Designing an antibody against a DUF2247 family protein

This site on a DUF2247 family protein from Pseudomonas citronellolis mixes greasy helical surface with charged side chains and loops. An antibody must cover the nonpolar parts without leaving charges buried and unpaired.

Target: MVLDGGFCFSEAPWLGWGDIAYGLEHGFLSPVGVVEYAVEGLSAESPVEEYELACMTGDDASDVRECVGRLAASSAQDIEEAKKSWIFLIFLWVFNNKNKYRDPLGVLRSCMRILIIQSLLLL

Starting antibody Fv: VH: EVQLVESGGGLVQPGGSLKLSCAASGFTFSEYYVHWVRQASGKGLEWVGRISSKLSGYATAYAASMRGRLTISRDDSKNTAFLQMNSLKSDDTAMYYCVIEDEFYFDQWGQGTLVTVSS VL: DIVMTQSPLSLSVTPGEPASISCRSSQSEVEFFNVTLIEWYLQKPGQSPQPLIYLILLRHSGVPDRFSGSGSGTDFTLKIIRVEAEDAGTYYCMQEADDLYTFGQGTRLEIK

Backbone model:
């Protein structure tokens, strides 16, 4: 399971590139999802780096990581706020997609276990 | 205090059916996932299937090798889970354990009930 | 289908010496966020299995600190710093993925 980039863009408009880099590092987004996020966020005001990212394919994982790293480096990052944002998005994703799962509450249990391993939640 | 007691094992012919029971006591049974795990003599552990808690809606899952031949159910008013096995084969001969999953792991295991499938 | 492969299948260790058991999953990206949920169980002779390690690295209550778990991706390890006579038995790793549970084939630990 990974979250869709379009979902992240629409449900969490406060995310910065530091938050996206965090999600990519922890496997919450795939490189494809990052490209989708970039596409959804494009505007006439977007810097050229965001246009470059939006033109990538998700199969270019190292290029995507490198570009996101440059975008994230220009902003301060609050790790605790990033954790809260990803916890929110993950639980909202499971809730919105509950009909796709045989056991939606079991999926939430598995997510909680993984978030403990990744240090987003405490025991 | 916490106890799990399996019953209903025995000798059955190939193609036959058997229903195992797991009687629980000493805890709030409805809050826990119940698993069945089997072990043939001298072999390793094999997960068979599970049924989720009351809150999780009693969702079932089964090992691919067992699909279509098993039904797991529970009656929380009697603190009992069940494993209905149909179309039994000789390689289903094993000790069958009832297992309670805590939040993170298989916490409590019963002592097992032996199923022998032999002509 | 996931296959969990343990190595070695049997080992014999002098008391006080270390032991190491490895477990490999046939699939690295099966479940949520590229994380593999691994547990370890010990079955002593004539007993039901008992939990040792959950969430790859956490010890179950009452498990001595000489036991440790580690690993990532497809490769996971259970280590015993100083083996004691009571550690004899068969060790199983287990993966939880996609509502399914898969045990390794077991590693028999004997004490010399």
């Amino acid at each position: 399971m990974v979250l869709d980039g379009g979902f992240c863009f629409s449900e969490a408009p406060w995310l910065g590139w530091g938050d996206i880099a965090y999600g990519l590092e922890h496997g919450f987004l795939s490189p494809v999802g990052v490209v989708e996020y970039a596409v959804e966020g494009l505007s006439a005001e977007s810097p050229v780096e965001e246009y470059e990212l939006a033109c990538m394919t998700g199969d270019d994982a190292s290029d995507v990581r490198e570009c996101v790293g440059r975008l994230a480096a220009s902003s301060a990052q609050d790790i605790e706020e990033a954790k809260k944002s990803w916890i929110f998005l993950i639980f909202l994703w499971v809730f919105n997609n509950k009909n796709k799962y045989r056991d939606p509450l079991g999926v939430l249990r598995s997510c909680m276990r993984i978030l403990i391993i990744q240090s987003l939640l405490l025991l | 205090e916490v106890q799990l007691v399996e019953s209903g094992g025995g000798l059955v012919q190939p193609g036959g059916s058997l229903k195992l029971s797991c009687a629980a006591s000493g805890f709030t049974f409805s809050e826990y996932y119940v698993h069945w795990v089997r072990q043939a003599s001298g072999k390793g552990l094999e997960w068979v299937g599970r049924i989720s808690s009351k809150l999780s809606g009693y969702a079932t899952a089964y090992a691919a090798s067992m699909r279509g031949r098993l039904t797991i159910s529970r009656d929380d008013s009697k603190n009992t889970a069940f494993l209905q096995m149909n179309s039994l084969k000789s390689d289903d001969t094993a000790m069958y354990y009832c297992v309670i999953e805590d939040e993170f792991y298989f916490d409590q295991w019963g002592q097992g009930t032996l199923v022998t499938v032999s002509s | 289908d996931i296959v969990m492969t343990q190595s070695p299948l049997s080992l014999s260790v002098t008391p006080g010496e270390p032991a190491s058991i490895s477990c490999r999953s046939s699939q690295s990206e099966v479940e949520f966020f590229n994380v593999t949920l691994i547990e370890w169980y010990l079955q002593k002779p004539g007993q039901s299995p008992q939990p040792l390690i959950y969430l790859i690295l956490l010890r179950h209550s009452g498990v001595p600190d000489r036991f440790s778990g580690s690993g990532s991706g497809t490769d996971f390890t259970l280590k015993i710093i100083r083996v004691e006579a009571e550690d004899a038995g068969t060790y199983y790793c287990m993966q939880e993925a996609d509502d399914l549970y898969t045990f390794g084939q077991g590693t028999r630990l004997e004490i010399k």

All structures and outcomes here are computed, and none has been tested by experiment. Numbering runs sequentially along each chain. Binder residues are marked heavy-chain or light-chain; all others are the target's. Each variant is built on and compared with the current lead, initially the starting antibody.

Q: Light-chain F32 rests against M1, V107, S110 and I114, while heavy-chain Y105 has no steady target contact. What follows from light-chain F32G with heavy-chain Y105G?

A: The pair is expected to reduce affinity. The complex cannot be modelled reliably, so the new contacts are unknown. Lost packing or looser loops could be responsible, and neither substitution can be singled out.

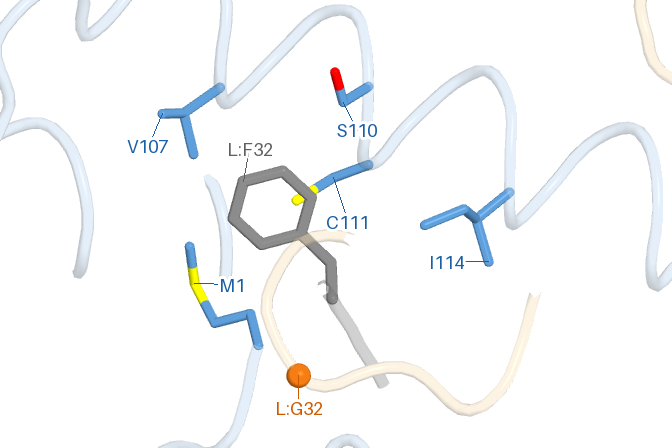
Light-chain F32G near M1, V107, S110 and I114, with the old side chain gray, the new one orange and target residues blue. Dashes in these pictures mark polar contacts in a single prediction; the text goes by what most predictions agree on, which may be fewer bonds.

Q: Light-chain F33 hydrogen-bonds backbone to backbone with M1 and nestles among residues including F28, I90 and C111. What does F33I do?

A: Predicted affinity is about unchanged, so the lead stays. Isoleucine touches M1 and S110, while light-chain F32 takes over F28, I90 and C111, perhaps compensating.

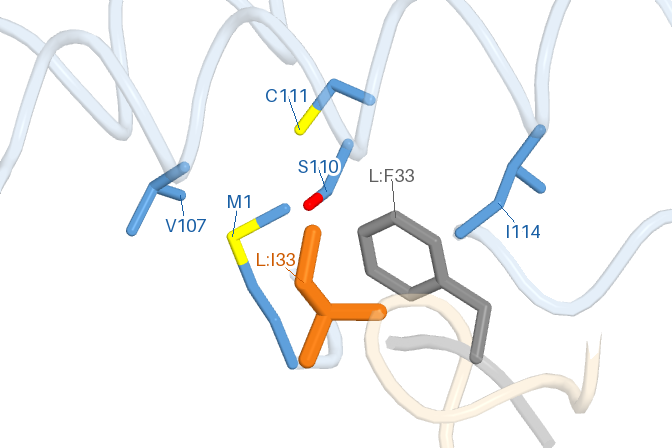
Light-chain F33I near M1, S110 and C111, with the old binder overlaid on the new pose.

Q: Light-chain D99 lies near the like-charged D103. How does D99N fare?

A: It is expected to leave affinity much the same and is not kept. Asparagine grazes D103 and G106. Any relief of repulsion may be offset by heavy-chain Y33 losing its hydrogen bond to D103.

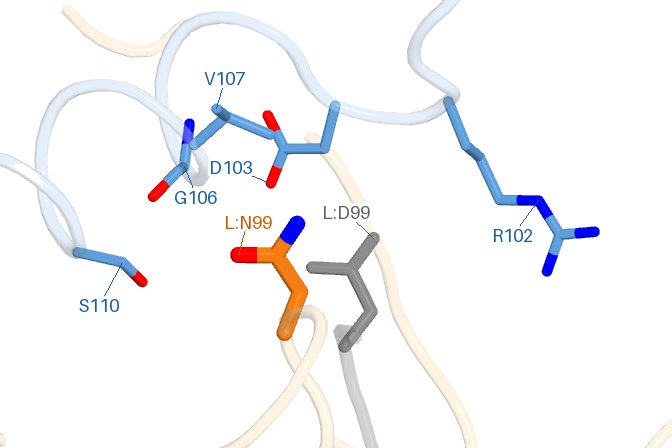
Light-chain D99N near R102, D103 and G106.

Q: What if light-chain F32, against M1, V107, S110 and I114, alone becomes serine (F32S)?

A: Little change in affinity is predicted, and the lead stands. Serine hydrogen-bonds to the M1 backbone, and light-chain L57 and L58 reach L121 and L120, possibly making up for the ring.

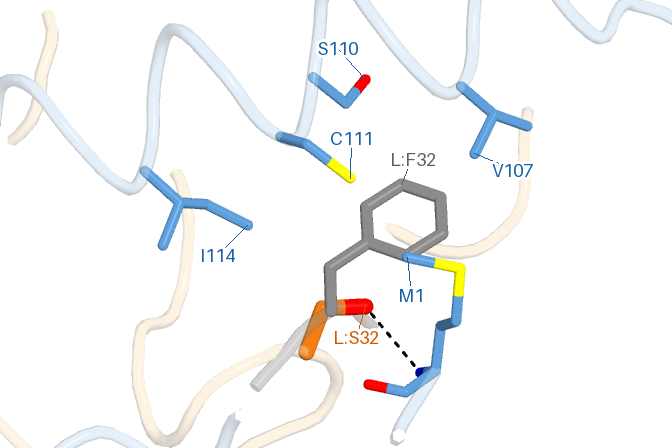
Light-chain F32S near M1, V107 and I114.

Q: With light-chain F32 still on that patch, what does F32W do?

A: It is expected to enhance affinity and becomes the current lead. Tryptophan keeps M1 and V107 and adds W93, V94 and C111. The larger ring probably fills more nonpolar space, although serine shows that a ring is not essential.

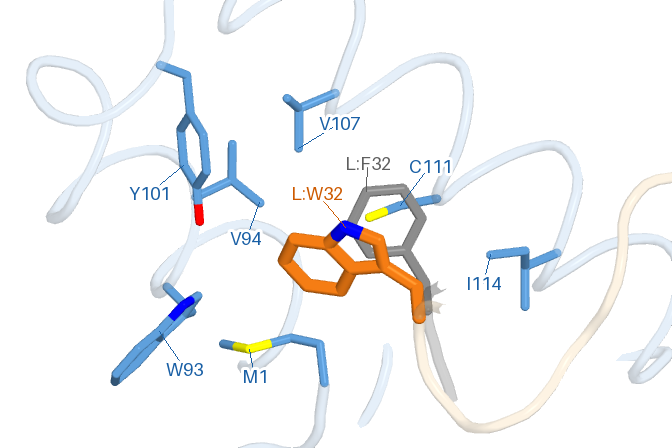
Light-chain F32W near M1, W93, V94, V107 and C111.

Q: Light-chain V35 contacts I114, I117 and Q118; light-chain L55 contacts R113, I116 and I117. What comes of V35I with L55I?

A: Together they are expected to reduce affinity and are dropped. Light-chain I35 loses I117, and light-chain I55 loses I116. The new shapes may fit the helix less well, but their effects cannot be separated.

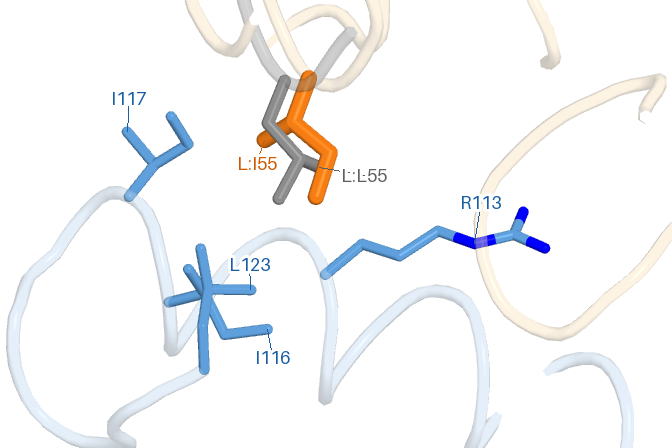
Light-chain L55I near R113, I116 and I117.

Q: Heavy-chain F104 lies against R113, I116 and L123. What does F104L do?

A: Predicted affinity falls, so phenylalanine stays. Leucine only brushes those residues, suggesting that the broad ring is needed to span them.

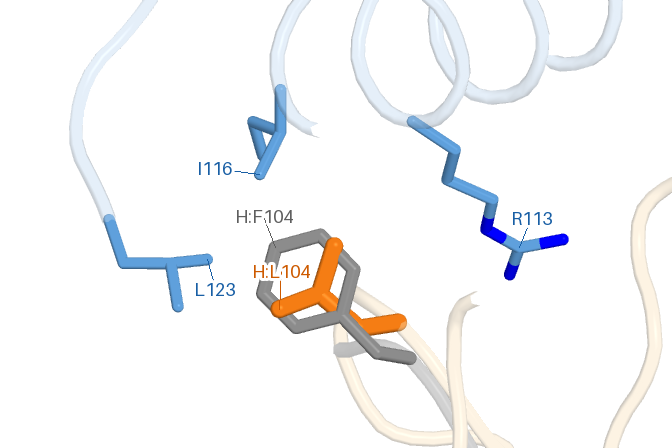
Heavy-chain F104L near R113, I116 and L123.

Q: Heavy-chain S52 makes only glancing contact with D103. How does S52Y fare?

A: It is expected to reduce affinity and is set aside. Tyrosine hydrogen-bonds to D103 and touches L105, but heavy-chain Y33 loses its D103 bond, and light-chain V35 loses I117 and Q118. The added bulk may cost more than it supplies.

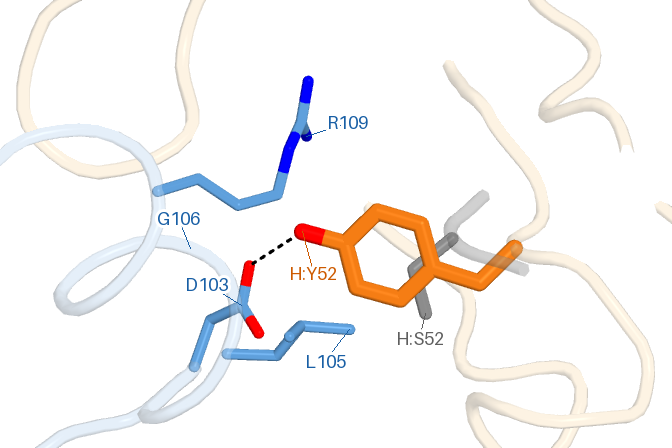
Heavy-chain S52Y near D103 and L105.

Q: Light-chain N34 has no steady target contact, and light-chain V35 meets I114, I117 and Q118. What about N34D with V35T?

A: The pair is expected to enhance affinity, and both are carried forward. Aspartate touches G27, while threonine keeps I114 and I117 and hydrogen-bonds to Q118. A valine-shaped residue with a hydroxyl plausibly suits this partly polar spot, though either substitution could account for the gain.

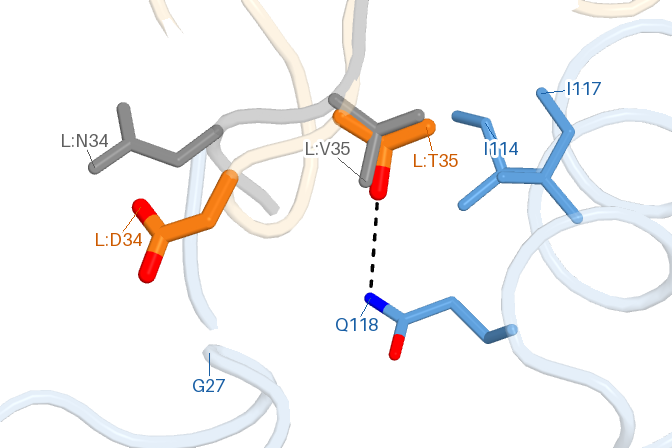
Light-chain N34D and V35T near G27, I114, I117 and Q118.

Q: Heavy-chain R50 forms a salt bridge with D103. What does the charge reversal R50E do?

A: Predicted affinity rises, making this the current lead. Glutamate bridges to R102 instead, despite sitting near the like-charged D103. The new pairing may be more favorable, although light-chain W32 also shifts, gaining F28 and a hydrogen bond to the M1 backbone.

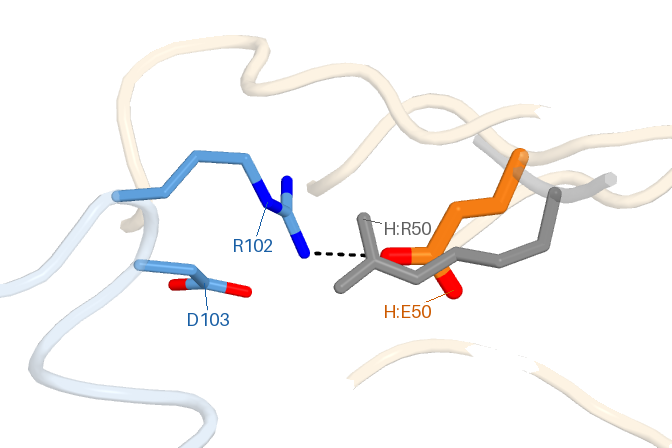
Heavy-chain R50E near R102 and D103.

Q: Light-chain E29 has no steady target contact. What does E29R do?

A: It is expected to reduce affinity sharply and is discarded. Arginine only skims H26 and G27, while light-chain E31 loses its hydrogen bond to the M1 backbone. The loop may be disturbed, but the contacts do not clearly explain so large a drop.

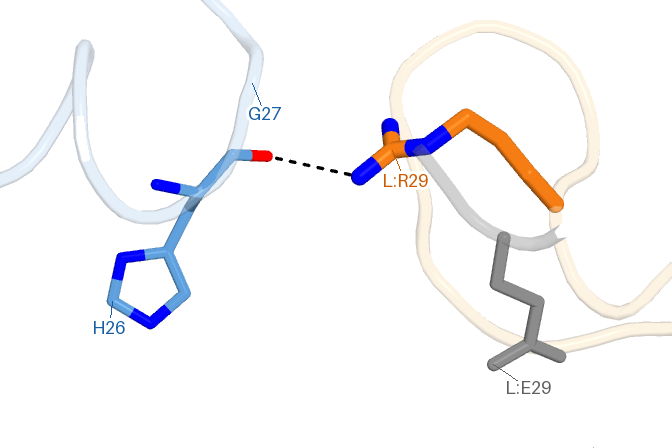
Light-chain E29R near H26 and G27, with the old binder overlaid on the new pose.

Q: Light-chain L37 sits against R113, I114 and I117. How does L37S fare?

A: A large loss of affinity is predicted, and leucine stays. Serine hardly reaches these residues, probably leaving a gap, and the bridge from heavy-chain E50 to R102 disappears.

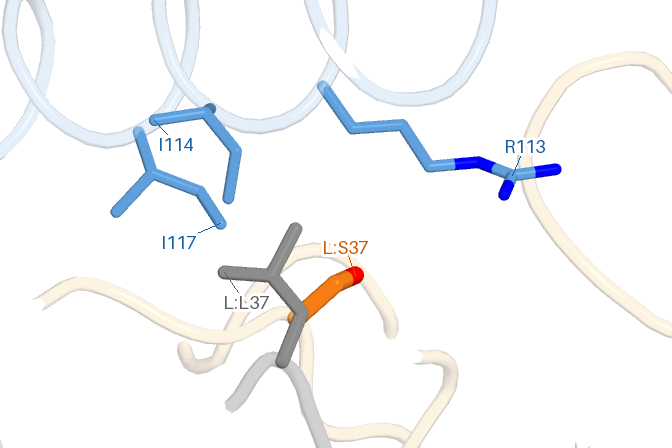
Light-chain L37S near R113, I114 and I117.

Q: Light-chain D98 makes no lasting target contact. What follows from D98P?

A: It is expected to reduce affinity, so the lead holds. Proline touches S110, but the heavy-chain E50 bridge to R102 and the light-chain E31 bond to M1 are lost. Its rigid backbone may reshape the loop.

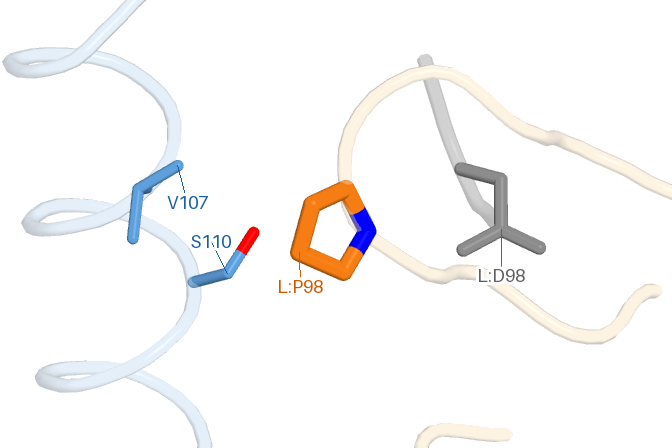
Light-chain D98P near V107 and S110.

Q: With light-chain L37 still against R113, I114 and I117, what does L37I do?

A: Predicted affinity drops steeply, and the variant is not kept. Isoleucine retains R113 and I114 but misses I117. Alongside the serine result, this suggests that leucine's shape matters as well as its hydrophobicity.

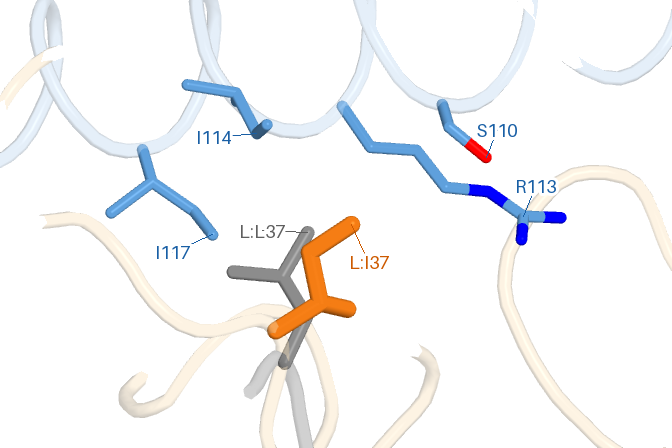
Light-chain L37I near R113, I114 and I117.

Q: Heavy-chain L55 leans on L105. What comes of L55K?

A: It is expected to reduce affinity greatly and is left behind. Lysine makes scant contact with L105. It probably trades a nonpolar fit for a charge poorly suited to the nearby arginines.

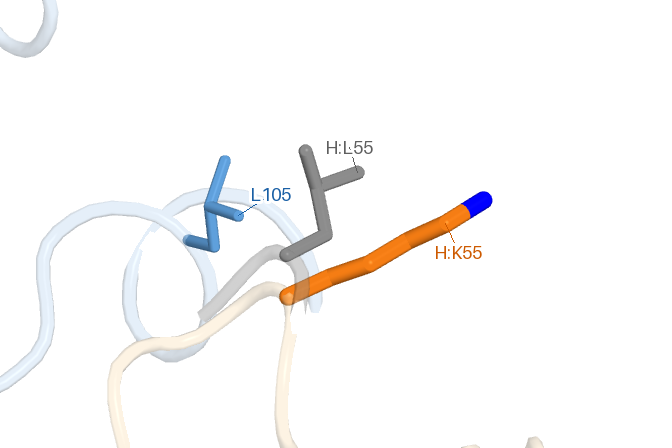
Heavy-chain L55K near L105.

The best design overall carries heavy-chain R50E and light-chain F32W, N34D and V35T. It is expected to enhance affinity greatly over the start, with moderate confidence in the modelled interface.

Final design: VH: EVQLVESGGGLVQPGGSLKLSCAASGFTFSEYYVHWVRQASGKGLEWVGEISSKLSGYATAYAASMRGRLTISRDDSKNTAFLQMNSLKSDDTAMYYCVIEDEFYFDQWGQGTLVTVSS VL: DIVMTQSPLSLSVTPGEPASISCRSSQSEVEWFDTTLIEWYLQKPGQSPQPLIYLILLRHSGVPDRFSGSGSGTDFTLKIIRVEAEDAGTYYCMQEADDLYTFGQGTRLEIK

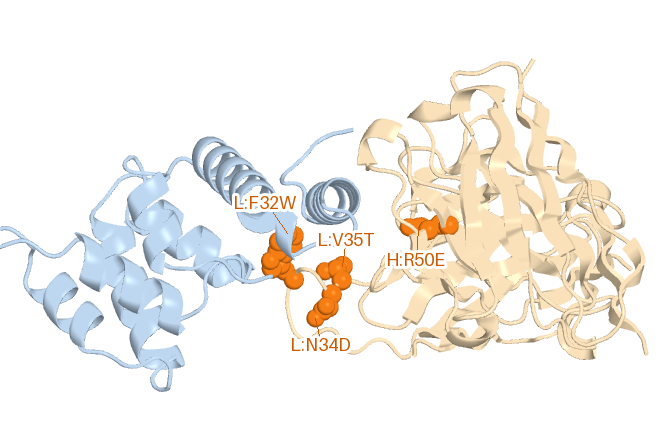
The final complex, with the target pale blue, the binder pale orange and side chains that differ from the start as orange spheres.

The predictions favor close nonpolar cover of the target's helical face: tryptophan at light-chain 32 near M1, F28 and C111, leucine at light-chain 37 against R113, I114 and I117, phenylalanine at heavy-chain 104 across R113, I116 and L123, and leucine at heavy-chain 55 on L105. Light-chain 33 accepts phenylalanine or isoleucine in the starting design, and light-chain D34 and T35 are supported only as a pair.

They also favor acidic partners for the target's arginines: heavy-chain E50 for R102, which light-chain D99 also bridges in the final model, and the unvaried heavy-chain E101 for R109 and R113. They disfavor shrinking or reshaping the side chains at light-chain 37 and heavy-chain 104, positive charge at light-chain 29 or heavy-chain 55, tyrosine at heavy-chain 52 and proline at light-chain 98.